# An antibody Fv against a Brevibacillus CxxH/CxxC protein

We start with an antibody Fv whose heavy-chain loops, helped by one light-chain loop, sit against a largely helical face of a CxxH/CxxC protein from Brevibacillus.

Our target: MAKTIVIQGKETPLHEEHPIRVSCMEHIETELDDYVNYHDVAPDTFSIDEVELGEIPATCMECNQPGKIVLLHVKGM

Our starting design: VH: QVQLVQSGAEVKKPGASVKVSCKAFGYNFTNYFIHWVRQAPGQGLEWVGWIFTHLGFTNYAQKFQGRVTMTRDTSISTAYMELSRLRSDDTAVYYCARIQRGSLAFAIWGQGTMVTVSS VL: DIQMTQSPSSVSASVGDRVTIACRASESISDKLNWYQQRPGKAPQLLIYAASNLQSGVPSRFSGSGSGTDFTLTINSLQPEDFATYYCQQNKSYPRTFGGGTKLEIK

Structure prediction before any mutation:
Amino acid sequence: MAKTIVIQGKETPLHEEHPIRVSCMEHIETELDDYVNYHDVAPDTFSIDEVELGEIPATCMECNQPGKIVLLHVKGM
Amino acid sequence: QVQLVQSGAEVKKPGASVKVSCKAFGYNFTNYFIHWVRQAPGQGLEWVGWIFTHLGFTNYAQKFQGRVTMTRDTSISTAYMELSRLRSDDTAVYYCARIQRGSLAFAIWGQGTMVTVSS
Amino acid sequence: DIQMTQSPSSVSASVGDRVTIACRASESISDKLNWYQQRPGKAPQLLIYAASNLQSGVPSRFSGSGSGTDFTLTINSLQPEDFATYYCQQNKSYPRTFGGGTKLEIK
């Protein structure tokens, strides 16, 4: 099975070549800008409450404060 | 062309509210934040806050907490800033702005909306 | 909040002069410093981003330097259209904060 994640209670397939990122309110603009520049795709964004992260830490990848927004790339979306 | 176009000038009395609009053209509105920056006559620039247009999250400068509300309507690619309980020192030009990709600098600015608060 | 201090607050200069404008941050902002030009009655326009990168369409007579807390905007060989107000701005953290401005006037 290709990489999946649960979003809003629904198993959702992801583009494996694009990362899952977690951001706080302080760094979300940076994370969004970086995602586009590095991966040449606008990420899908969800509130952290909508995504089951599993082993992925629910902390901002820039500063380790509590995360608020998840950036990822859903297949077919 | 990427462009931000703002609503027209407003004259208000102290205690009233004002709602300024900022319509985006030429890009995917939900891929960027809209920032608001104001400038009192003869004064410098002051950041008011931002809205993440996709999810509607906001971040306000502490000075404006409790008086400013930023919203958006994604169906018409328009952001709004509402400032309540106006006082004379809220008289300013209010700008909306968007960042440039590759930096977080404000490369795209609306033309500004003059808000005058007088009795 | 990161405070940005700009100096001088105004400068008088002639066409052809070289002008420098200083900007100091109250704490290190690495290279997260932008410069804007504002002509009377107009919105600000981006000149320099990330301390030293010239925005597309900006004449090469403009340059920026610095890192950490101390930054400089330099205008070589002033032209008549350069008489305006200049602002520095940090984008390391929120709230975004601006310097108080430097008004460049014709002598």

Numbering is sequential along each chain; antibody residues carry VH or VL, and all others belong to the target. On the helix, Glu29 takes hydrogen bonds from VH His35 and VL Tyr94 and a salt bridge from VL Arg96, while Asp33 pairs with VH Arg101. CDR-H2 reaches across to the strand residues Thr45 and Ile69. Every structure and outcome here is computed, and none has been checked by experiment.

## 1. VH F33Y

Upon VH F33Y, the complex is predicted to form far less readily. In CDR-H1, the phenylalanine rests on Ile28 and Glu29. The tyrosine variant cannot be placed reliably, so we can only infer that the added hydroxyl finds too little room.

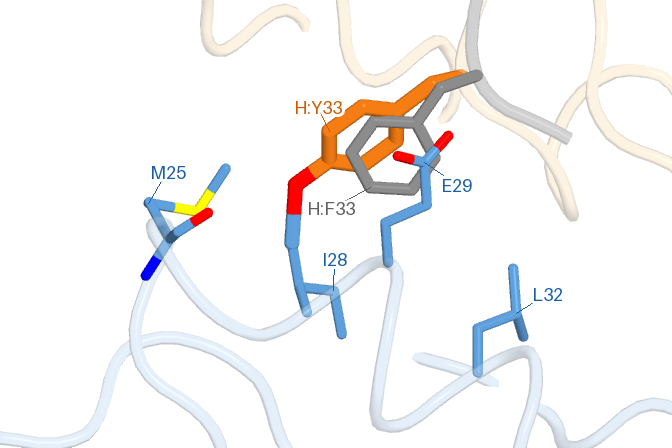
VH F33Y beside target Met25, Ile28, Glu29 and Leu32, with the old side chain gray, the new one orange and target residues blue. The close-ups each come from a single predicted structure, whose polar contacts are dashed; the text follows the consensus of the predictions, so the two can differ.

## 2. VH L55N

Predicted engagement by the VH L55N variant intensifies. This CDR-H2 position trades packing against Thr45, Phe46 and Ile69 for a hydrogen bond to Thr45, suggesting that a small polar group suits the strand.

The pose also shifts. VH Phe52 moves from Thr45 to Ala42 and Pro43, and VH Asn31 reaches Val36, while VH Phe33 leaves Ile28 and VH Trp50 leaves Met25. This variant becomes the parent sequence, on which we build next.

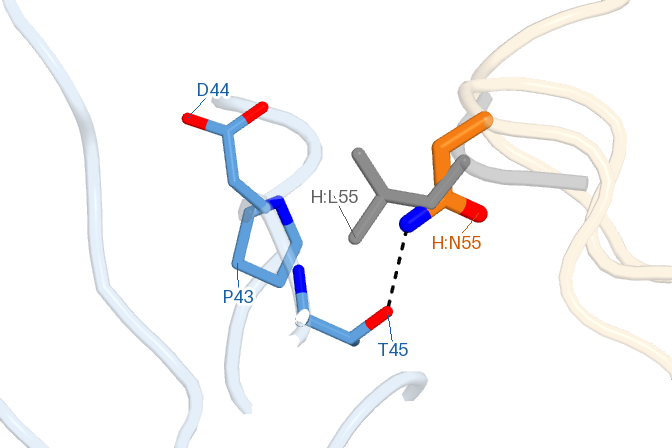
VH L55N near target Pro43, Asp44 and Thr45, with the old binder laid onto the new pose.

## 3. VH H54N

With VH H54N, affinity is expected to decrease. In the shifted pose, this CDR-H2 histidine leans on Ala42 and hydrogen-bonds to Asp44. Asparagine keeps the packing but loses the bond, perhaps for lack of reach, and VH Phe52 slips off Pro43.

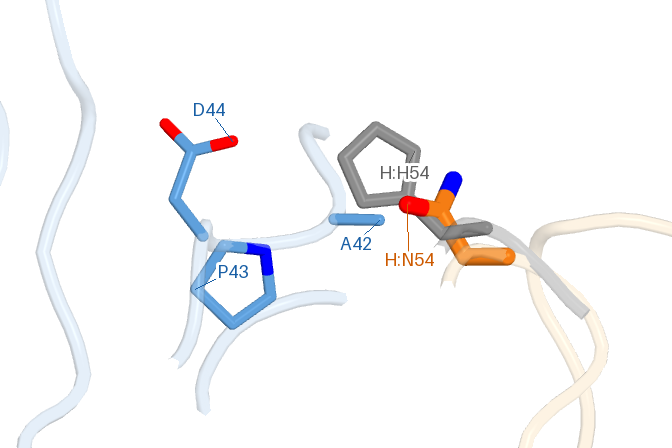
VH H54N beside target Ala42, Pro43 and Asp44.

## 4. VH N55H

The VH N55H variant is modelled to associate less readily than the parent sequence. Histidine only grazes Thr45, where asparagine makes a hydrogen bond. The ring may unsettle its loop: VH Phe52 loses Ala42 and VH His54 loses its bond to Asp44, although VH Leu104 gains target Thr30.

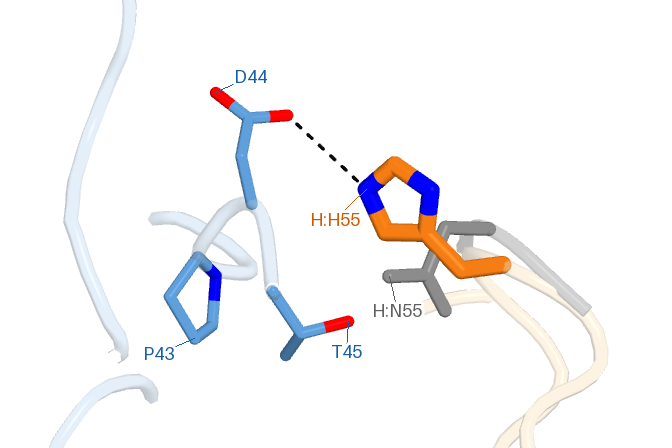
VH N55H beside target Pro43, Asp44 and Thr45.

## 5. VH G102A

Upon VH G102A, the modelled complex forms far less readily. This CDR-H3 residue keeps its backbone hydrogen bond to Asp33, yet VH His54 loses its bond to Asp44 and VH Phe57 leaves Ile28. Glycine may permit a loop shape that alanine resists, though the local contacts don't explain so large a drop.

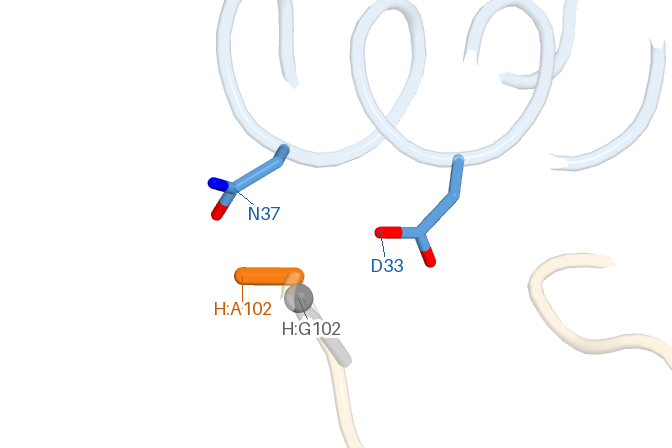
VH G102A beside target Asp33 and Asn37.

## 6. VH F57Y

Computed engagement by the VH F57Y variant wanes. This CDR-H2 phenylalanine covers Met25, Ile28 and Ile69, a greasy patch that probably has little to offer a hydroxyl. Tyrosine gives up Ile28, and the bond from VH His54 to Asp44 goes too.

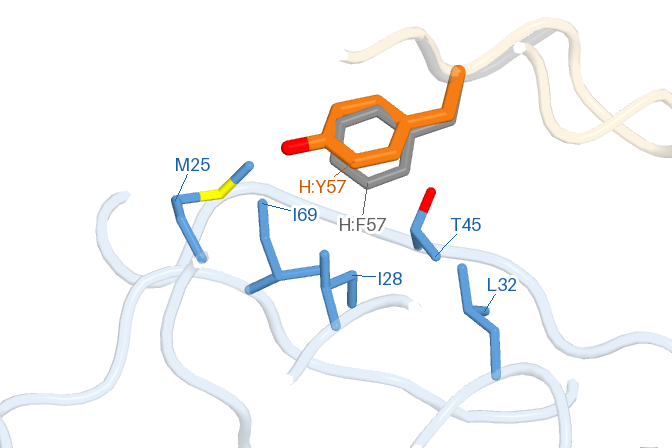
VH F57Y among target Met25, Ile28, Leu32, Thr45 and Ile69.

## 7. VH L104K

With VH L104K, predicted affinity falls sharply. The CDR-H3 leucine lies against Glu29 and Asp33, so you might think lysine a natural partner. But no dependable pose emerges, and the site plausibly needs nonpolar packing more than another charge.

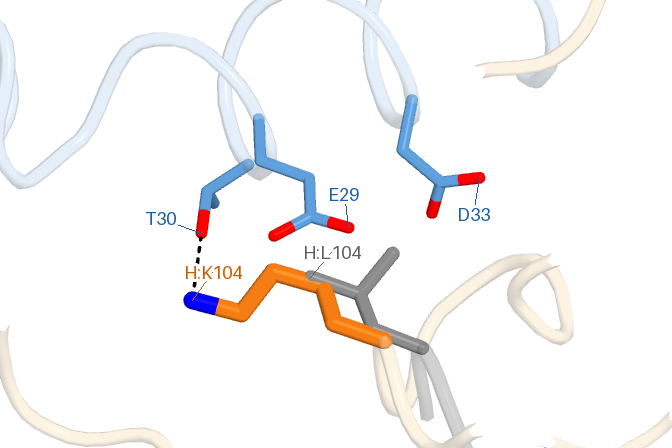
VH L104K beside target Glu29, Thr30 and Asp33.

## 8. VH N31H

The VH N31H variant is predicted to associate more readily. Both side chains rest on Val36 from CDR-H1, so the contacts alone don't explain the gain; the ring may simply cover the valine better. We carry this substitution forward alongside VH L55N.

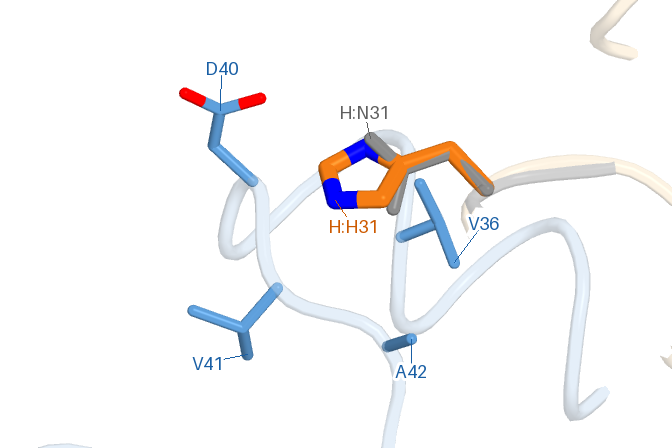
VH N31H near target Val36, Asp40, Val41 and Ala42.

## 9. VH L104H

Upon VH L104H, the complex is expected to form far less readily. Histidine stays against Asp33 and adds a hydrogen bond to it, but exchanges Glu29 for target Thr30. VH Asn59 picks up Met25, while VH Phe52 loses Ala42 and Pro43 and VH Phe57 loses Ile28. The new bond apparently cannot repay the lost packing.

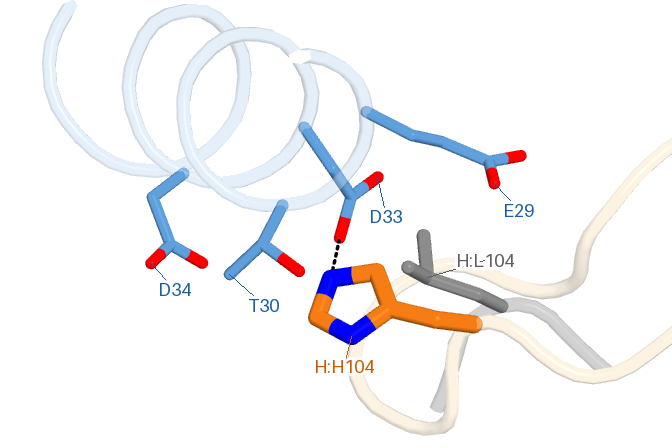
VH L104H beside target Glu29, Thr30, Asp33 and Asp34.

## 10. VH F57A

Modelled engagement by the VH F57A variant weakens. Alanine makes no lasting contact, leaving Met25, Ile28 and Ile69 without the ring. Together with the tyrosine result, this suggests that the patch prefers something both large and nonpolar.

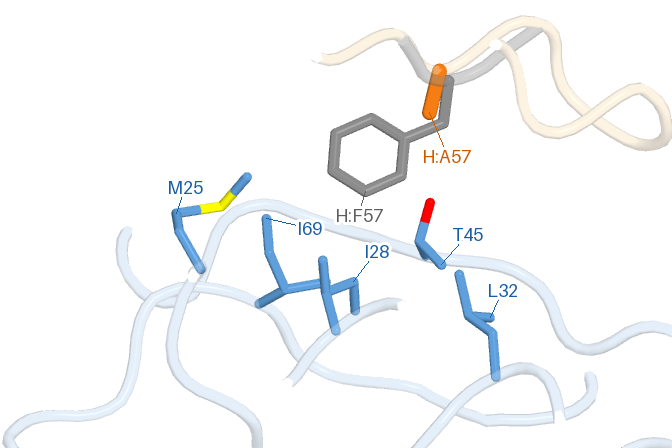
VH F57A with target Met25, Ile28, Leu32, Thr45 and Ile69.

## 11. VH T30S

With VH T30S, affinity is expected to stay about the same. Either residue merely brushes Ala42 from CDR-H1, so the threonine's methyl group seems to matter little. We keep the parent sequence.

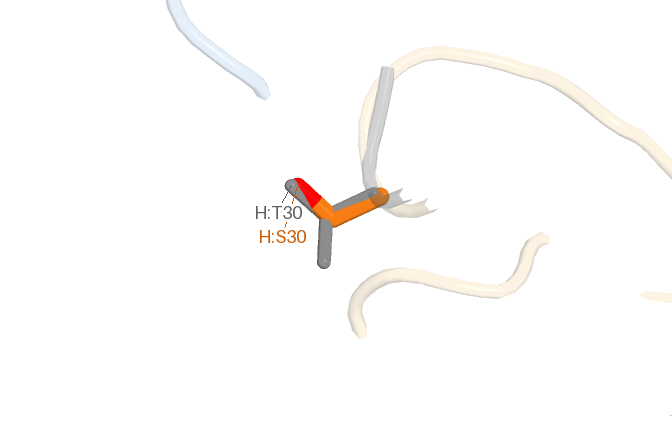
VH T30S, with no target residue close enough to be drawn.

## 12. VH F33I

The VH F33I variant is computed to associate more readily. Isoleucine preserves the contacts that phenylalanine now makes with Glu29 and Leu32, while VH Trp50 gains Leu32 and VH Ile99 gains Asp33. A smaller hydrophobe may let its neighbours settle onto the helix, which would also fit tyrosine's poor showing. The substitution joins the parent sequence.

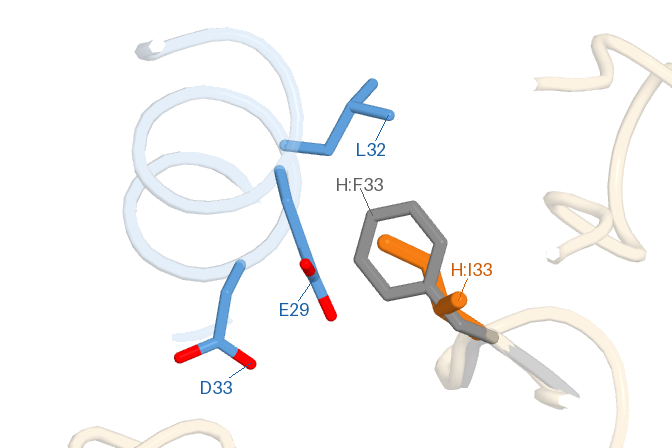
VH F33I beside target Glu29, Leu32 and Asp33.

## 13. VH H54V

Upon VH H54V, the predicted complex forms far less readily. Valine still meets Ala42, but its side chain cannot hydrogen-bond to Asp44. Notice that asparagine loses the same bond, which points to it as histidine's likely contribution.

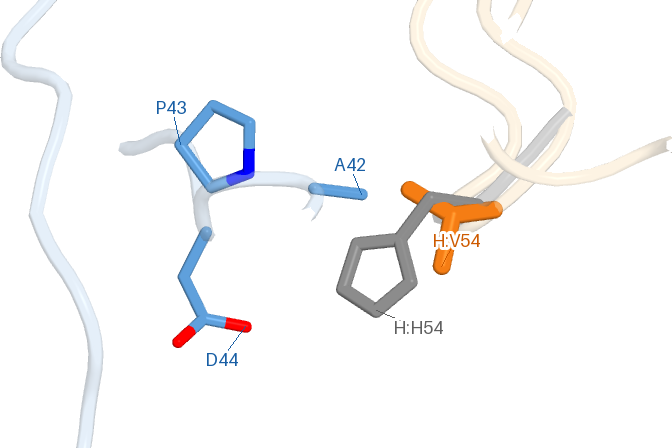
VH H54V beside target Ala42, Pro43 and Asp44.

## 14. VH N55H

With VH N55H now made in the updated parent sequence, predicted engagement wanes again. This time histidine lies against Asp44 and bonds to the backbone of Thr45. Those contacts don't obviously explain the loss, but asparagine's compact amide may meet Thr45 with better geometry.

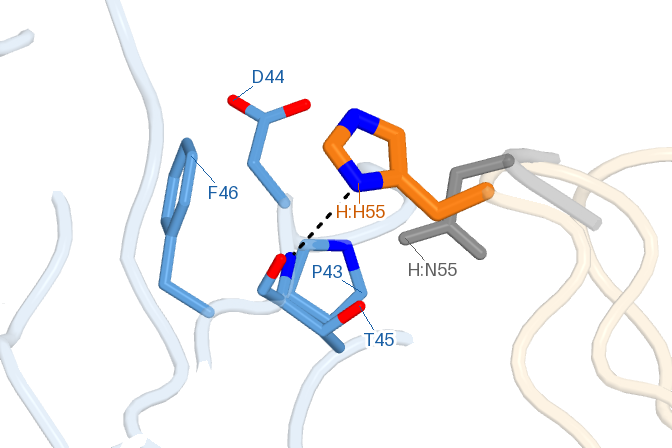
VH N55H beside target Pro43, Asp44, Thr45 and Phe46.

## 15. VH T30D

With VH T30D, computed affinity roughly stays put. Aspartate, like threonine, only skims Ala42, and its charge presumably sits too far out to matter. The threonine stays.

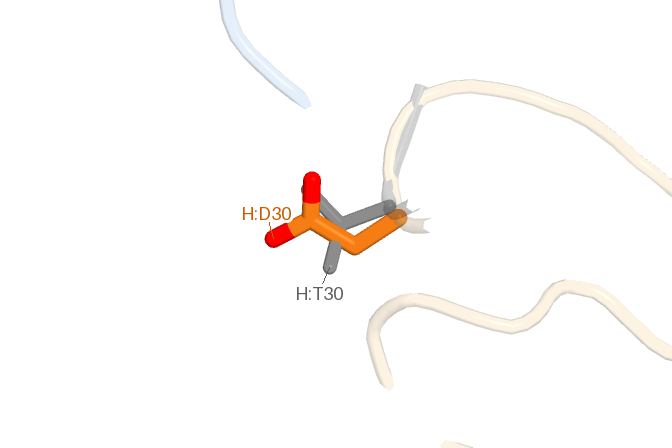
VH T30D, with no target residue near enough to appear.

## 16. VL S93N

The VL S93N variant is predicted to associate about as readily as the parent sequence. In CDR-L3, both small polar residues hardly reach Glu26, so there seems little to gain or lose. We retain serine.

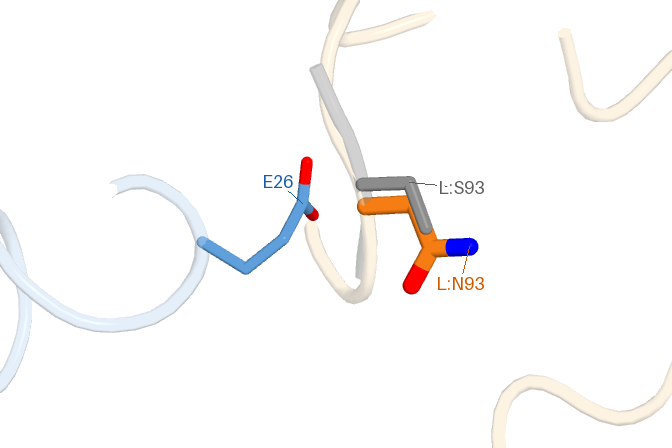
VL S93N beside target Glu26.

## The final design and what the target wants

Our best design carries VH N31H/F33I/L55N. It is predicted to bind far better than the start, with a confidently modelled interface.

Its sequence: VH: QVQLVQSGAEVKKPGASVKVSCKAFGYNFTHYIIHWVRQAPGQGLEWVGWIFTHNGFTNYAQKFQGRVTMTRDTSISTAYMELSRLRSDDTAVYYCARIQRGSLAFAIWGQGTMVTVSS VL: DIQMTQSPSSVSASVGDRVTIACRASESISDKLNWYQQRPGKAPQLLIYAASNLQSGVPSRFSGSGSGTDFTLTINSLQPEDFATYYCQQNKSYPRTFGGGTKLEIK

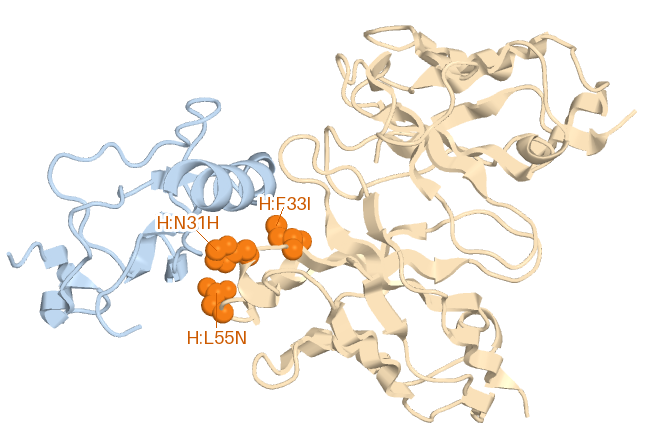
The whole final complex, with the target pale blue, the binder pale orange and the side chains of VH N31H/F33I/L55N as orange spheres.

So what do the predictions favor? Along the acidic helix, they favor polar partners set among nonpolar side chains. VH His35, VL Tyr94 and VL Arg96 hold Glu29, and VH Arg101 pairs with Asp33, though no variant tests these. Around them, the preferences are a compact hydrophobe at VH 33, glycine at VH 102, leucine at VH 104 and histidine at VH 31, over Val36.

In CDR-H2, they favor histidine at VH 54 to reach Asp44, a small amide at VH 55 for Thr45, and phenylalanine at VH 57 over Met25, Ile28 and Ile69. VH Trp50 and VH Phe52 supply further aromatic packing, while the peripheral VH 30 and VL 93 tolerate the substitutions tried.

The predictions argue against adding hydroxyls to the rings at VH 33 and VH 57, trimming VH 57 to alanine, enlarging VH 55 or VH 102, and sacrificing the bond to Asp44. They also disfavor lysine or histidine at VH 104, however inviting the nearby acids look.